# Fitting a nanobody to a DUF4258 protein

A surface that mixes greasy side chains with charged ones poses a chemical problem: a binder must cover the first without leaving the second stripped of water and short of partners. This site on a DUF4258 domain-containing protein from Sporolactobacillus is such a surface, with largely hydrophobic strands beside acidic residues and lysines. Every structure and binding outcome here is computed, not measured.

Target sequence: MCNFNKDDFVEFMQQGFGIIIDRSLVGEESIILYKDELDDKLISKQQKSKLPDRIIVHIFSYNEKSEWLAGILCDENTNVPLVLICIKDGNQIVEKPISP

Starting nanobody: QVQLVESGGGLVQAGGSLRLSCAASGRTISSFHMGWFRQAPGKEREIVGAISRDGTDTYYADSVRGRVTISRDYAQNTVYLQMNSLKPEDTAVYYCAAIKSFFAKFSIDAGRYNYWGQGTQVTVSS

The two are predicted to dock like this:
Amino acid sequence: MCNFNKDDFVEFMQQGFGIIIDRSLVGEESIILYKDELDDKLISKQQKSKLPDRIIVHIFSYNEKSEWLAGILCDENTNVPLVLICIKDGNQIVEKPISP
Amino acid sequence: QVQLVESGGGLVQAGGSLRLSCAASGRTISSFHMGWFRQAPGKEREIVGAISRDGTDTYYADSVRGRVTISRDYAQNTVYLQMNSLKPEDTAVYYCAAIKSFFAKFSIDAGRYNYWGQGTQVTVSS
Repeated sequence: MCNFNKDDFVEFMQQGFGIIIDRSLVGEESIILYKDELDDKLISKQQKSKLPDRIIVHIFSYNEKSEWLAGILCDENTNVPLVLICIKDGNQIVEKPISP
Repeated sequence: QVQLVESGGGLVQAGGSLRLSCAASGRTISSFHMGWFRQAPGKEREIVGAISRDGTDTYYADSVRGRVTISRDYAQNTVYLQMNSLKPEDTAVYYCAAIKSFFAKFSIDAGRYNYWGQGTQVTVSS
């Protein structure tokens, strides 16, 4: 399981966009993708090249005034979060490396 | 999760036209890359066409190119397959399908599709 939890998502949304999150409205799911399955429009080639072959995509959704998705790409074996991708109303607006 | 329900199949004469519908529920169709597949008796399932979640990329199999068009109606959350100049070899069960995640890339490989409808029969008589 990815080491990026709902509290981390709430903090990201508040610090990044000034949005106070109602935690009861946050959707959460995870899927496993092979790196070559990841949509090239959502991640730079530079960041994608650093990913392991299999990743967990941990997804937070929040739909109040806008449709928000945050996908945290995590190493499947170590659960270390590697990249955060934030989507607002279907458009990628953040691509942020997380790992140390 | 998304649920997909196809409709609009039926019997049509060769040279005719038919529009298939795929009504989605649970999630908006703008969240997924979508595809239409077909399977004739005794044959493997094959791609007919596909459209990316933002509508900017499309694919049509050679066997149907120029005769089919995929379109979307966001208000009704429905994807359509318009088929023209139908041939007996188009007879098959047609399936609507969606790729497993917003984060997954556009693909025509059936193995990349996680959500499938029940199918609708199209029969083209000579």

Residues are numbered sequentially along each chain, without an antibody numbering scheme. Mutations are always in the nanobody, mostly in its binding loops, CDR1 to CDR3. Each trial is made on, and compared with, the template, meaning the best design so far.

## Trial 1: Lys100Asp/Ala104Gly

Problem: In CDR3, Lys100 forms a salt bridge with the target's Glu37, while Ala104 only grazes the surface. What follows from reversing the charge and removing a methyl group?

Solution: The variant is a much poorer predicted binder, with no reliable bound structure. Aspartate may repel Glu37 and glycine may loosen the loop, but their effects cannot be separated.

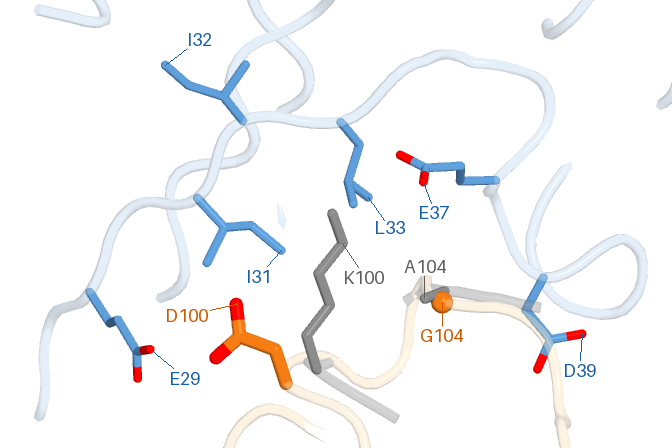
Lys100Asp/Ala104Gly near the target's Leu33, Glu37 and Asp39, with old side chains gray, new ones orange and target residues blue. The close-ups each come from a single predicted structure, whose polar contacts are dashed; the text follows the consensus of the predictions, so the two can differ.

## Trial 2: Lys105Ser/Arg112Lys

Problem: CDR3's Lys105 lies along target residues Asp36 to Asp39, near the like-charged Lys48, and Arg112 pairs with Glu37. How do shorter side chains fare?

Solution: This is neither a better nor a poorer predicted binder, so the template stays. Ser105 loses packing but keeps a backbone hydrogen bond to Glu37, and Lys112 preserves the salt bridge, which may suffice.

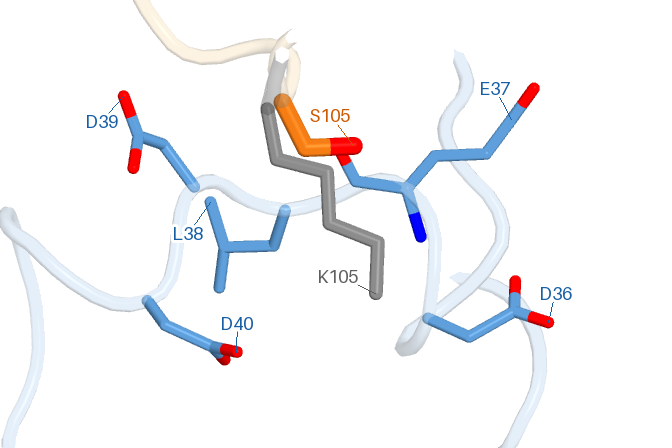
Lys105Ser beside target residues Asp36 to Asp40.

## Trial 3: Thr56Glu/Phe102Thr

Problem: Thr56 in CDR2 hydrogen-bonds to the target's Lys41, and Phe102 in CDR3 rests against its Leu42, Leu69, Ile87 and Gly90. What do an added acid and a lost ring do?

Solution: Predicted binding is about unchanged, and the template stays. Glu56 hardly reaches Lys41 and Thr102 touches only Leu69, but new CDR1 contacts with the target's Glu67 may compensate.

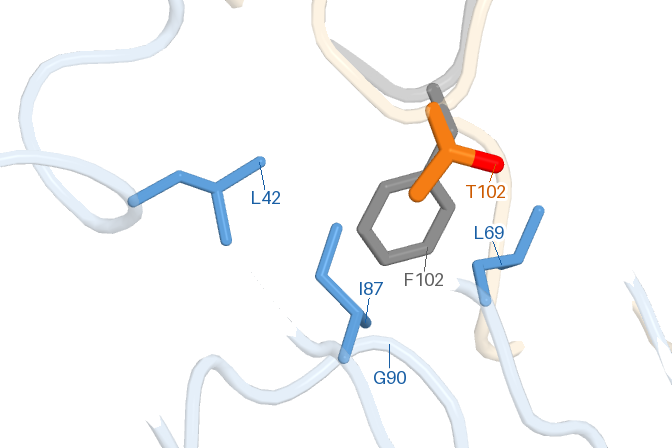
Phe102Thr with the target's Leu42, Leu69, Ile87 and Gly90.

## Trial 4: Ser30Val/Phe102Pro

Problem: Ser30 in CDR1 has no lasting contact, while Phe102 covers the hydrophobic patch around the target's Leu69. How do valine and proline compare?

Solution: They make a better predicted binder, which becomes the template. Pro102 touches only Leu69, but Val30 packs against the target's Glu67, the nanobody's Ser31 hydrogen-bonds to that glutamate, and its Arg53 reaches the target's Leu42. A smaller, stiffer CDR3 may let neighbouring loops settle closer, though the credit belongs to the pair.

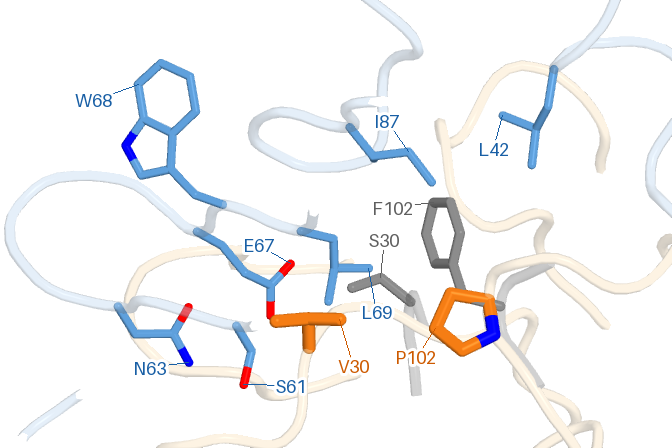
Ser30Val/Phe102Pro near the target's Leu42, Glu67 and Leu69.

## Trial 5: Phe103Leu/Lys105Arg

Problem: CDR3's Phe103 fills a pocket formed by the target's Leu42, Val57, Ile59, Gly71, Ile85 and Ile87. Lys105 now has a salt bridge to its Asp40. Are these chemically similar substitutes equivalent?

Solution: The result is a poorer predicted binder. Arg105 keeps the salt bridge, whereas Leu103 loses Ile85 and Ile87, suggesting an underfilled pocket.

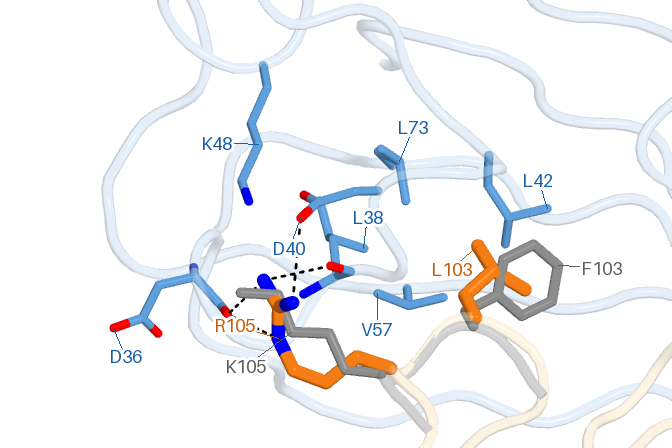
Phe103Leu/Lys105Arg with the target's Asp40, Leu42, Val57 and Leu73.

## Trial 6: Phe103Leu/Lys105Ser

Problem: Leucine again replaces the ring in the pocket, and this time serine replaces the lysine paired with the target's Asp40. What changes?

Solution: This is a much poorer predicted binder than the template. Leu103 misses Gly71 and Ile85, and Ser105 retains only its backbone bond to Glu37. Since only position 105 differs from trial 5, a long positive side chain seems useful here, although serine was tolerated in trial 2, whose template lacked the Asp40 bridge.

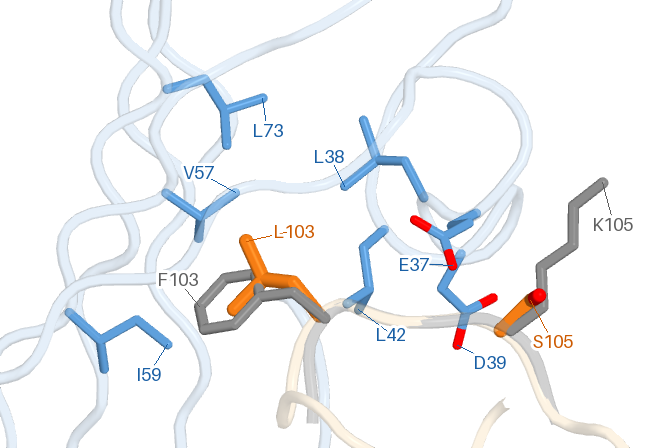
Phe103Leu/Lys105Ser near the target's Glu37, Leu42, Val57 and Ile59.

## Trial 7: Lys100Arg/Pro102Val

Problem: Lys100 lies across the target's Ile31 and Leu33 and pairs with Glu37, while Pro102 touches Leu69. What do a bulkier cation and a branched hydrocarbon bring?

Solution: A much poorer predicted binder emerges. Arg100 keeps the salt bridge and bonds to the target's Ile32 backbone, but loses the packing. Val102 still touches Leu69, while the nanobody's Arg53 leaves the target's Ile87 and Gly90. Preserving charge evidently need not preserve fit.

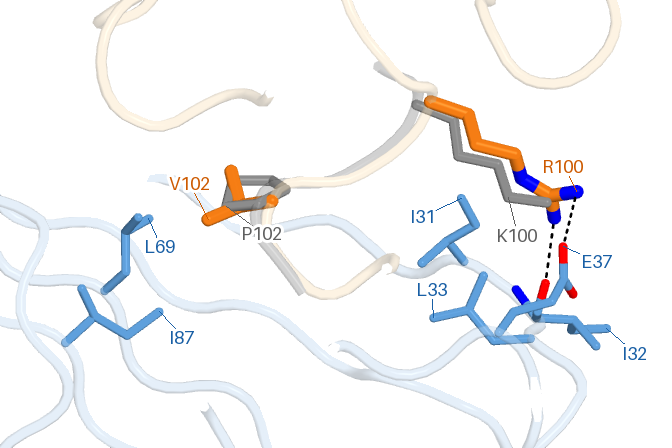
Lys100Arg/Pro102Val with the target's Ile31, Leu33, Glu37 and Leu69.

## Trial 8: Pro102Gly/Phe103Asp

Problem: Pro102 sits on the target's Leu69 and Phe103 occupies the pocket. What happens with a flexible residue followed by an acid?

Solution: The variant is a far poorer predicted binder and finds no dependable placement. Burying a carboxylate among hydrocarbons is costly, and glycine may add disorder.

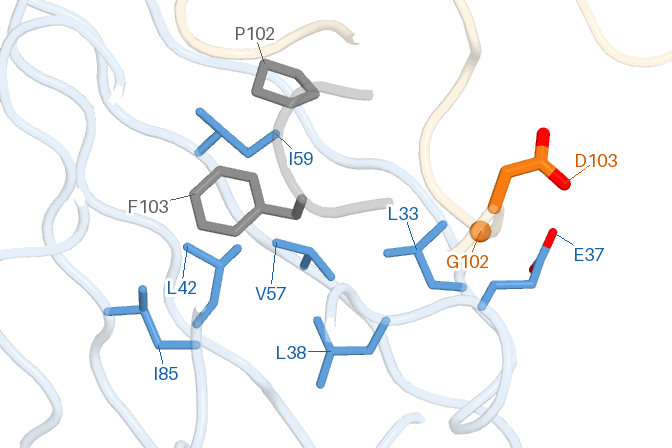
Pro102Gly/Phe103Asp, laid onto the template's pose, near the target's Leu42, Val57, Ile59 and Ile85.

## Trial 9: Ser31Leu/Ser101Lys

Problem: CDR1's Ser31 hydrogen-bonds to the target's Glu67 through backbone and side chain, and CDR3's Ser101 touches the target's Ile31. How do larger residues do?

Solution: Together they give a poorer predicted binder. Lys101 gains packing and a salt bridge with Glu37, and Leu31 reaches Leu69. However, the bonds from position 31 to Glu67 vanish and the nanobody's Arg53 loses contacts, which probably outweighs the gains.

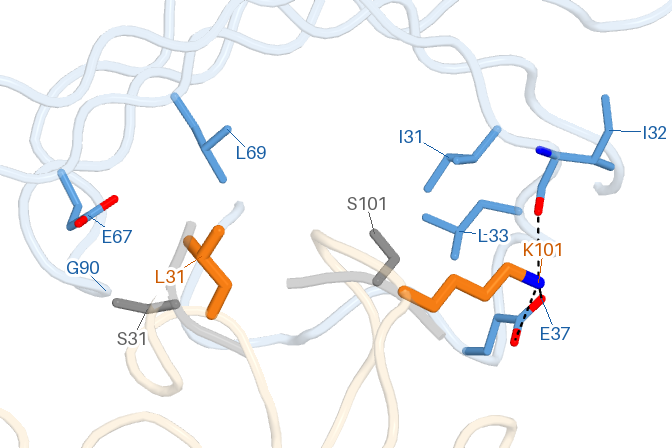
Ser31Leu/Ser101Lys with the target's Ile31, Glu37, Glu67 and Leu69.

## Trial 10: Val30Ser/His33Asn

Problem: In CDR1, Val30 packs against the target's Glu67 and His33 just brushes its Asp39. What is the effect of two small polar replacements?

Solution: The design is a much poorer predicted binder. Ser30 hydrogen-bonds to Glu67 and Asn33 makes no stable contact. The nanobody's Ser31 loses its backbone bond and Arg53 some packing, so the loops may have shifted.

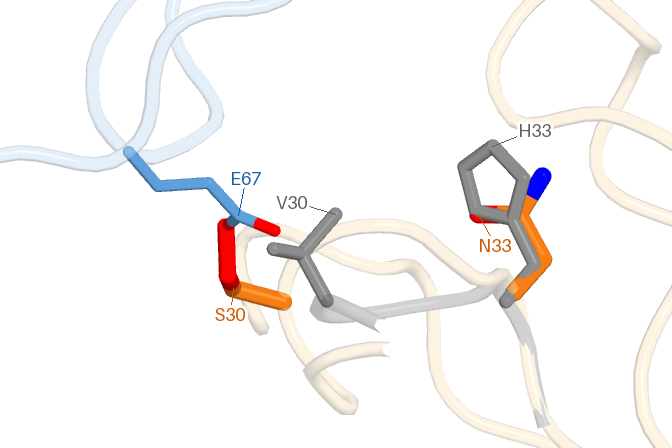
Val30Ser/His33Asn near the target's Glu67, with the old binder laid onto the new pose.

## Trial 11: Thr28Gln/Lys105Asn

Problem: Thr28 in CDR1 touches the target's Gly27 and bonds through its backbone to Ser61, while Lys105 pairs with Asp40. How do neutral amides perform?

Solution: They yield a poorer predicted binder. Gln28 moves to the target's Glu67. Asn105 keeps the bonds to the target backbone but cannot form the salt bridge, a plausible part of the cost.

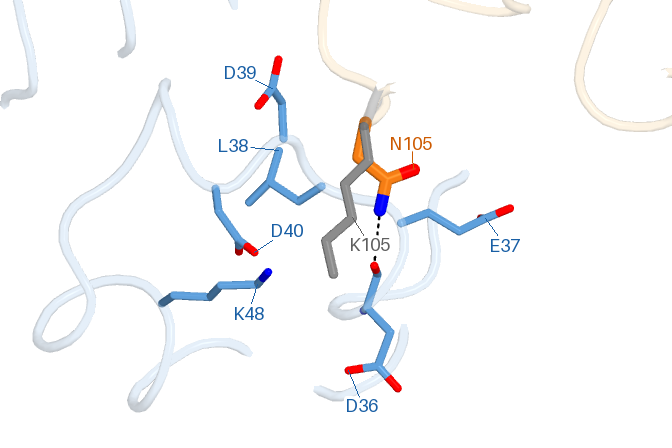
Lys105Asn beside the target's Asp36 to Asp40 and Lys48.

## Trial 12: Thr56Gln/Phe103Tyr

Problem: Thr56 hydrogen-bonds to the target's Lys41, and Phe103 sits in the hydrophobic pocket. What comes of lengthening the first and adding a hydroxyl to the second?

Solution: This is a better predicted binder and the new template. Gln56 scarcely meets Lys41. Tyr103 keeps the ring's contacts, adds the target's Leu73, and hydrogen-bonds to the backbone of Gly71 and Ile85. A buried hydroxyl needs partners, and finding them probably explains the gain, though tyrosine is not tested alone.

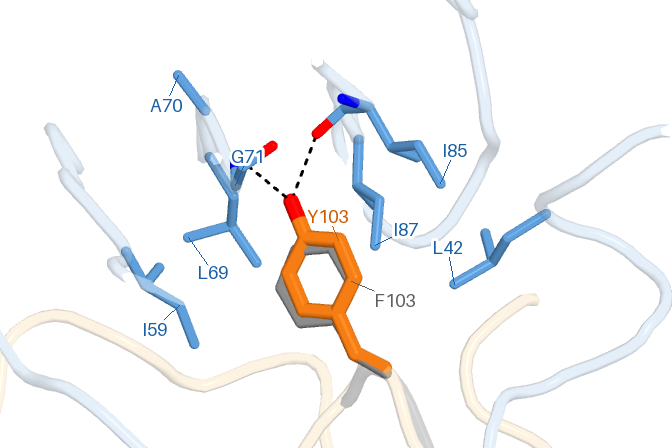
Phe103Tyr among the target's Leu42, Ile59, Gly71, Ile85 and Ile87.

## Trial 13: Val30Ser/Tyr103Phe

Problem: Val30 now bonds through its backbone to the target's Glu67, and Tyr103 bonds inside the pocket. What if both revert to their starting residues?

Solution: The double reversion is a far poorer predicted binder. Phe103 lacks the hydroxyl's bonds, and although Ser30 bonds to Glu67, the nanobody's Thr28 and Ile29 lose contacts. Both changes may contribute.

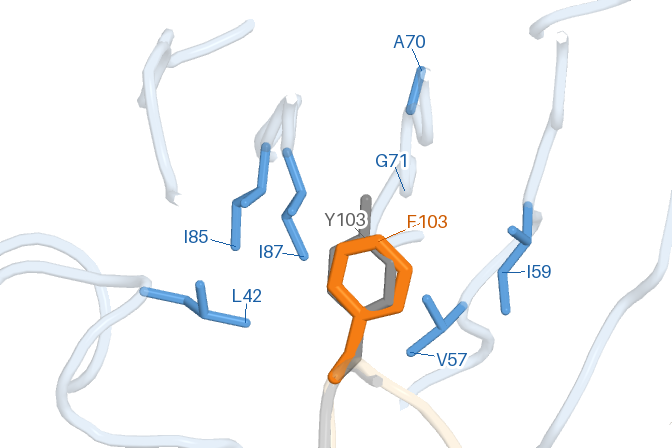
Tyr103Phe with the target's Val57, Gly71, Ile85 and Ile87.

## Trial 14: Ser31Asn/Tyr103Ile

Problem: Ser31 bonds to the target's Glu67, and Tyr103 reaches its Gly71 and Ile85. How do an amide and a branched hydrocarbon serve?

Solution: Here the variant is a much poorer predicted binder. Asn31 trades Glu67 for Leu69. Ile103 touches the target's Leu33, Leu38, Leu42 and Val57 but misses Gly71 and Ile85, so hydrophobicity without reach seems insufficient.

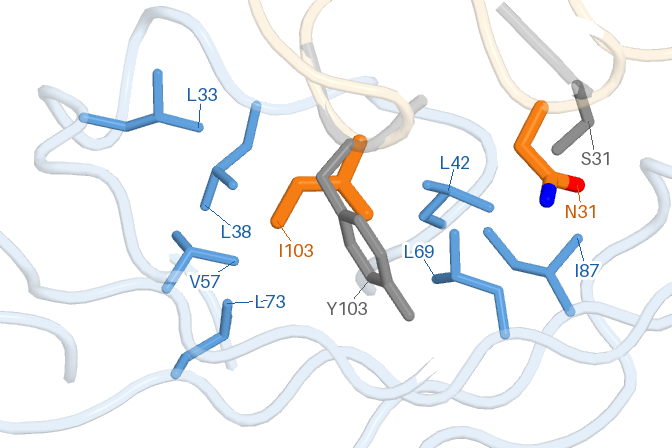
Ser31Asn/Tyr103Ile near the target's Leu38, Leu42, Val57 and Leu69.

## Trial 15: Arg27Ser/Gly55Asp

Problem: Arg27 in CDR1 now only skims the target's Glu29, and Gly55 in CDR2 has no regular contact. What does making the nanobody more negative do?

Solution: It produces a better predicted binder, which takes over as template. Ser27 hydrogen-bonds to Glu29, and the nanobody's Thr28, Asp54 and Lys100 gain contacts. A short donor may fit better than a loosely held arginine. Asp55 makes no lasting contact, so its role is unexplained.

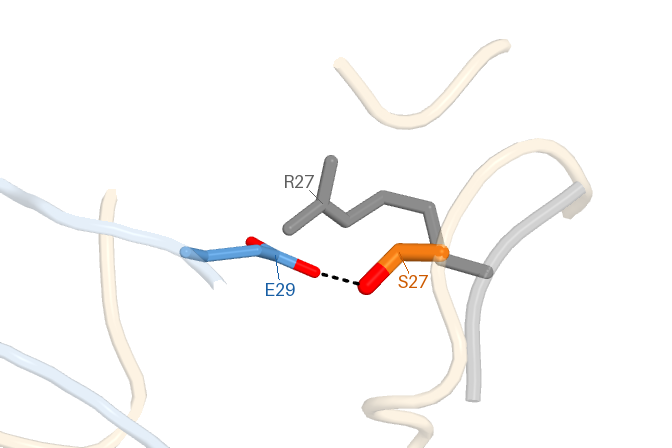
Arg27Ser beside the target's Glu29.

## Trial 16: Ser31Thr/Pro102Phe

Problem: Ser31 bonds to the target's Glu67 and Pro102 touches its Leu69. What follows from adding a methyl group and restoring the original ring?

Solution: The outcome is a far poorer predicted binder. Phe102 regains Ile87 and Gly90, but Thr31 has no firm contact, and nanobody residues 27 to 29 lose interactions too. The added bulk may displace CDR1.

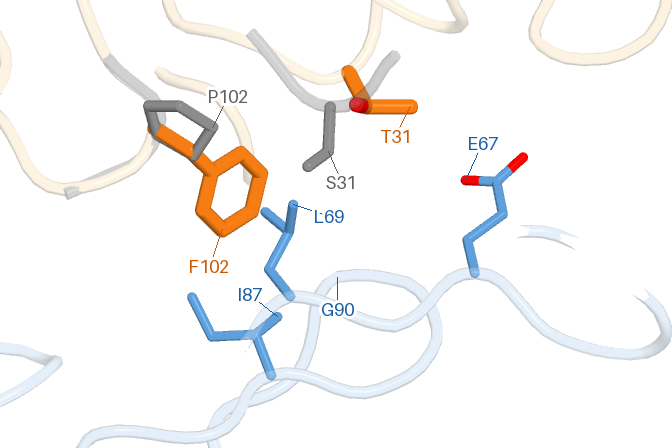
Ser31Thr/Pro102Phe with the target's Glu67, Leu69, Ile87 and Gly90.

## What the target wants

The best design comes from trial 15 and carries Arg27Ser/Ser30Val/Gly55Asp/Thr56Gln/Phe102Pro/Phe103Tyr. It is a far better predicted binder than the start, with a confidently modelled interface.

Final nanobody: QVQLVESGGGLVQAGGSLRLSCAASGSTIVSFHMGWFRQAPGKEREIVGAISRDDQDTYYADSVRGRVTISRDYAQNTVYLQMNSLKPEDTAVYYCAAIKSPYAKFSIDAGRYNYWGQGTQVTVSS

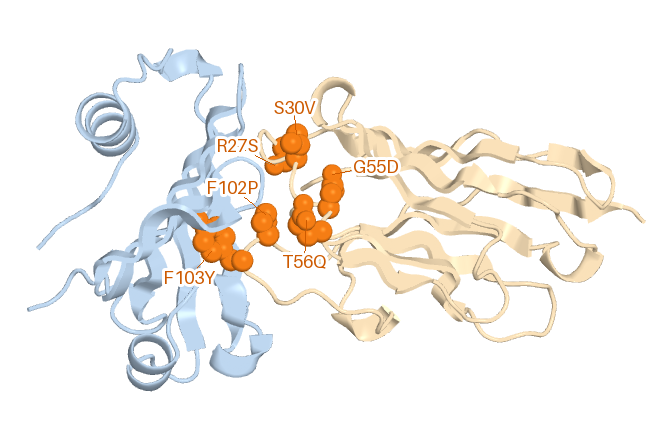
The final complex, with the target pale blue, the nanobody pale orange and side chains that differ from the start as orange spheres.

The predictions favor an aromatic anchor at nanobody position 103, preferably tyrosine, which fills the pocket and bonds to the target's Gly71 and Ile85 backbone. Around it, they favor compact proline at 102 and lysines at 100 and 105, facing the target's Glu37 and Asp40. Elsewhere in the model, the nanobody's Arg112 also pairs with Glu37, Arg53 with the target's Asp39, and Asp54 and Asp57 with its Lys41.

In CDR1, the predictions favor small hydrogen-bonding serines at 27 and 31, facing the target's Glu29 and Glu67, with valine at 30. They argue against aliphatic or acidic residues at 103, an acid at 100, and anything larger than serine at 31. Because mutations came in pairs, these preferences are inferences, firmest where several trials agree.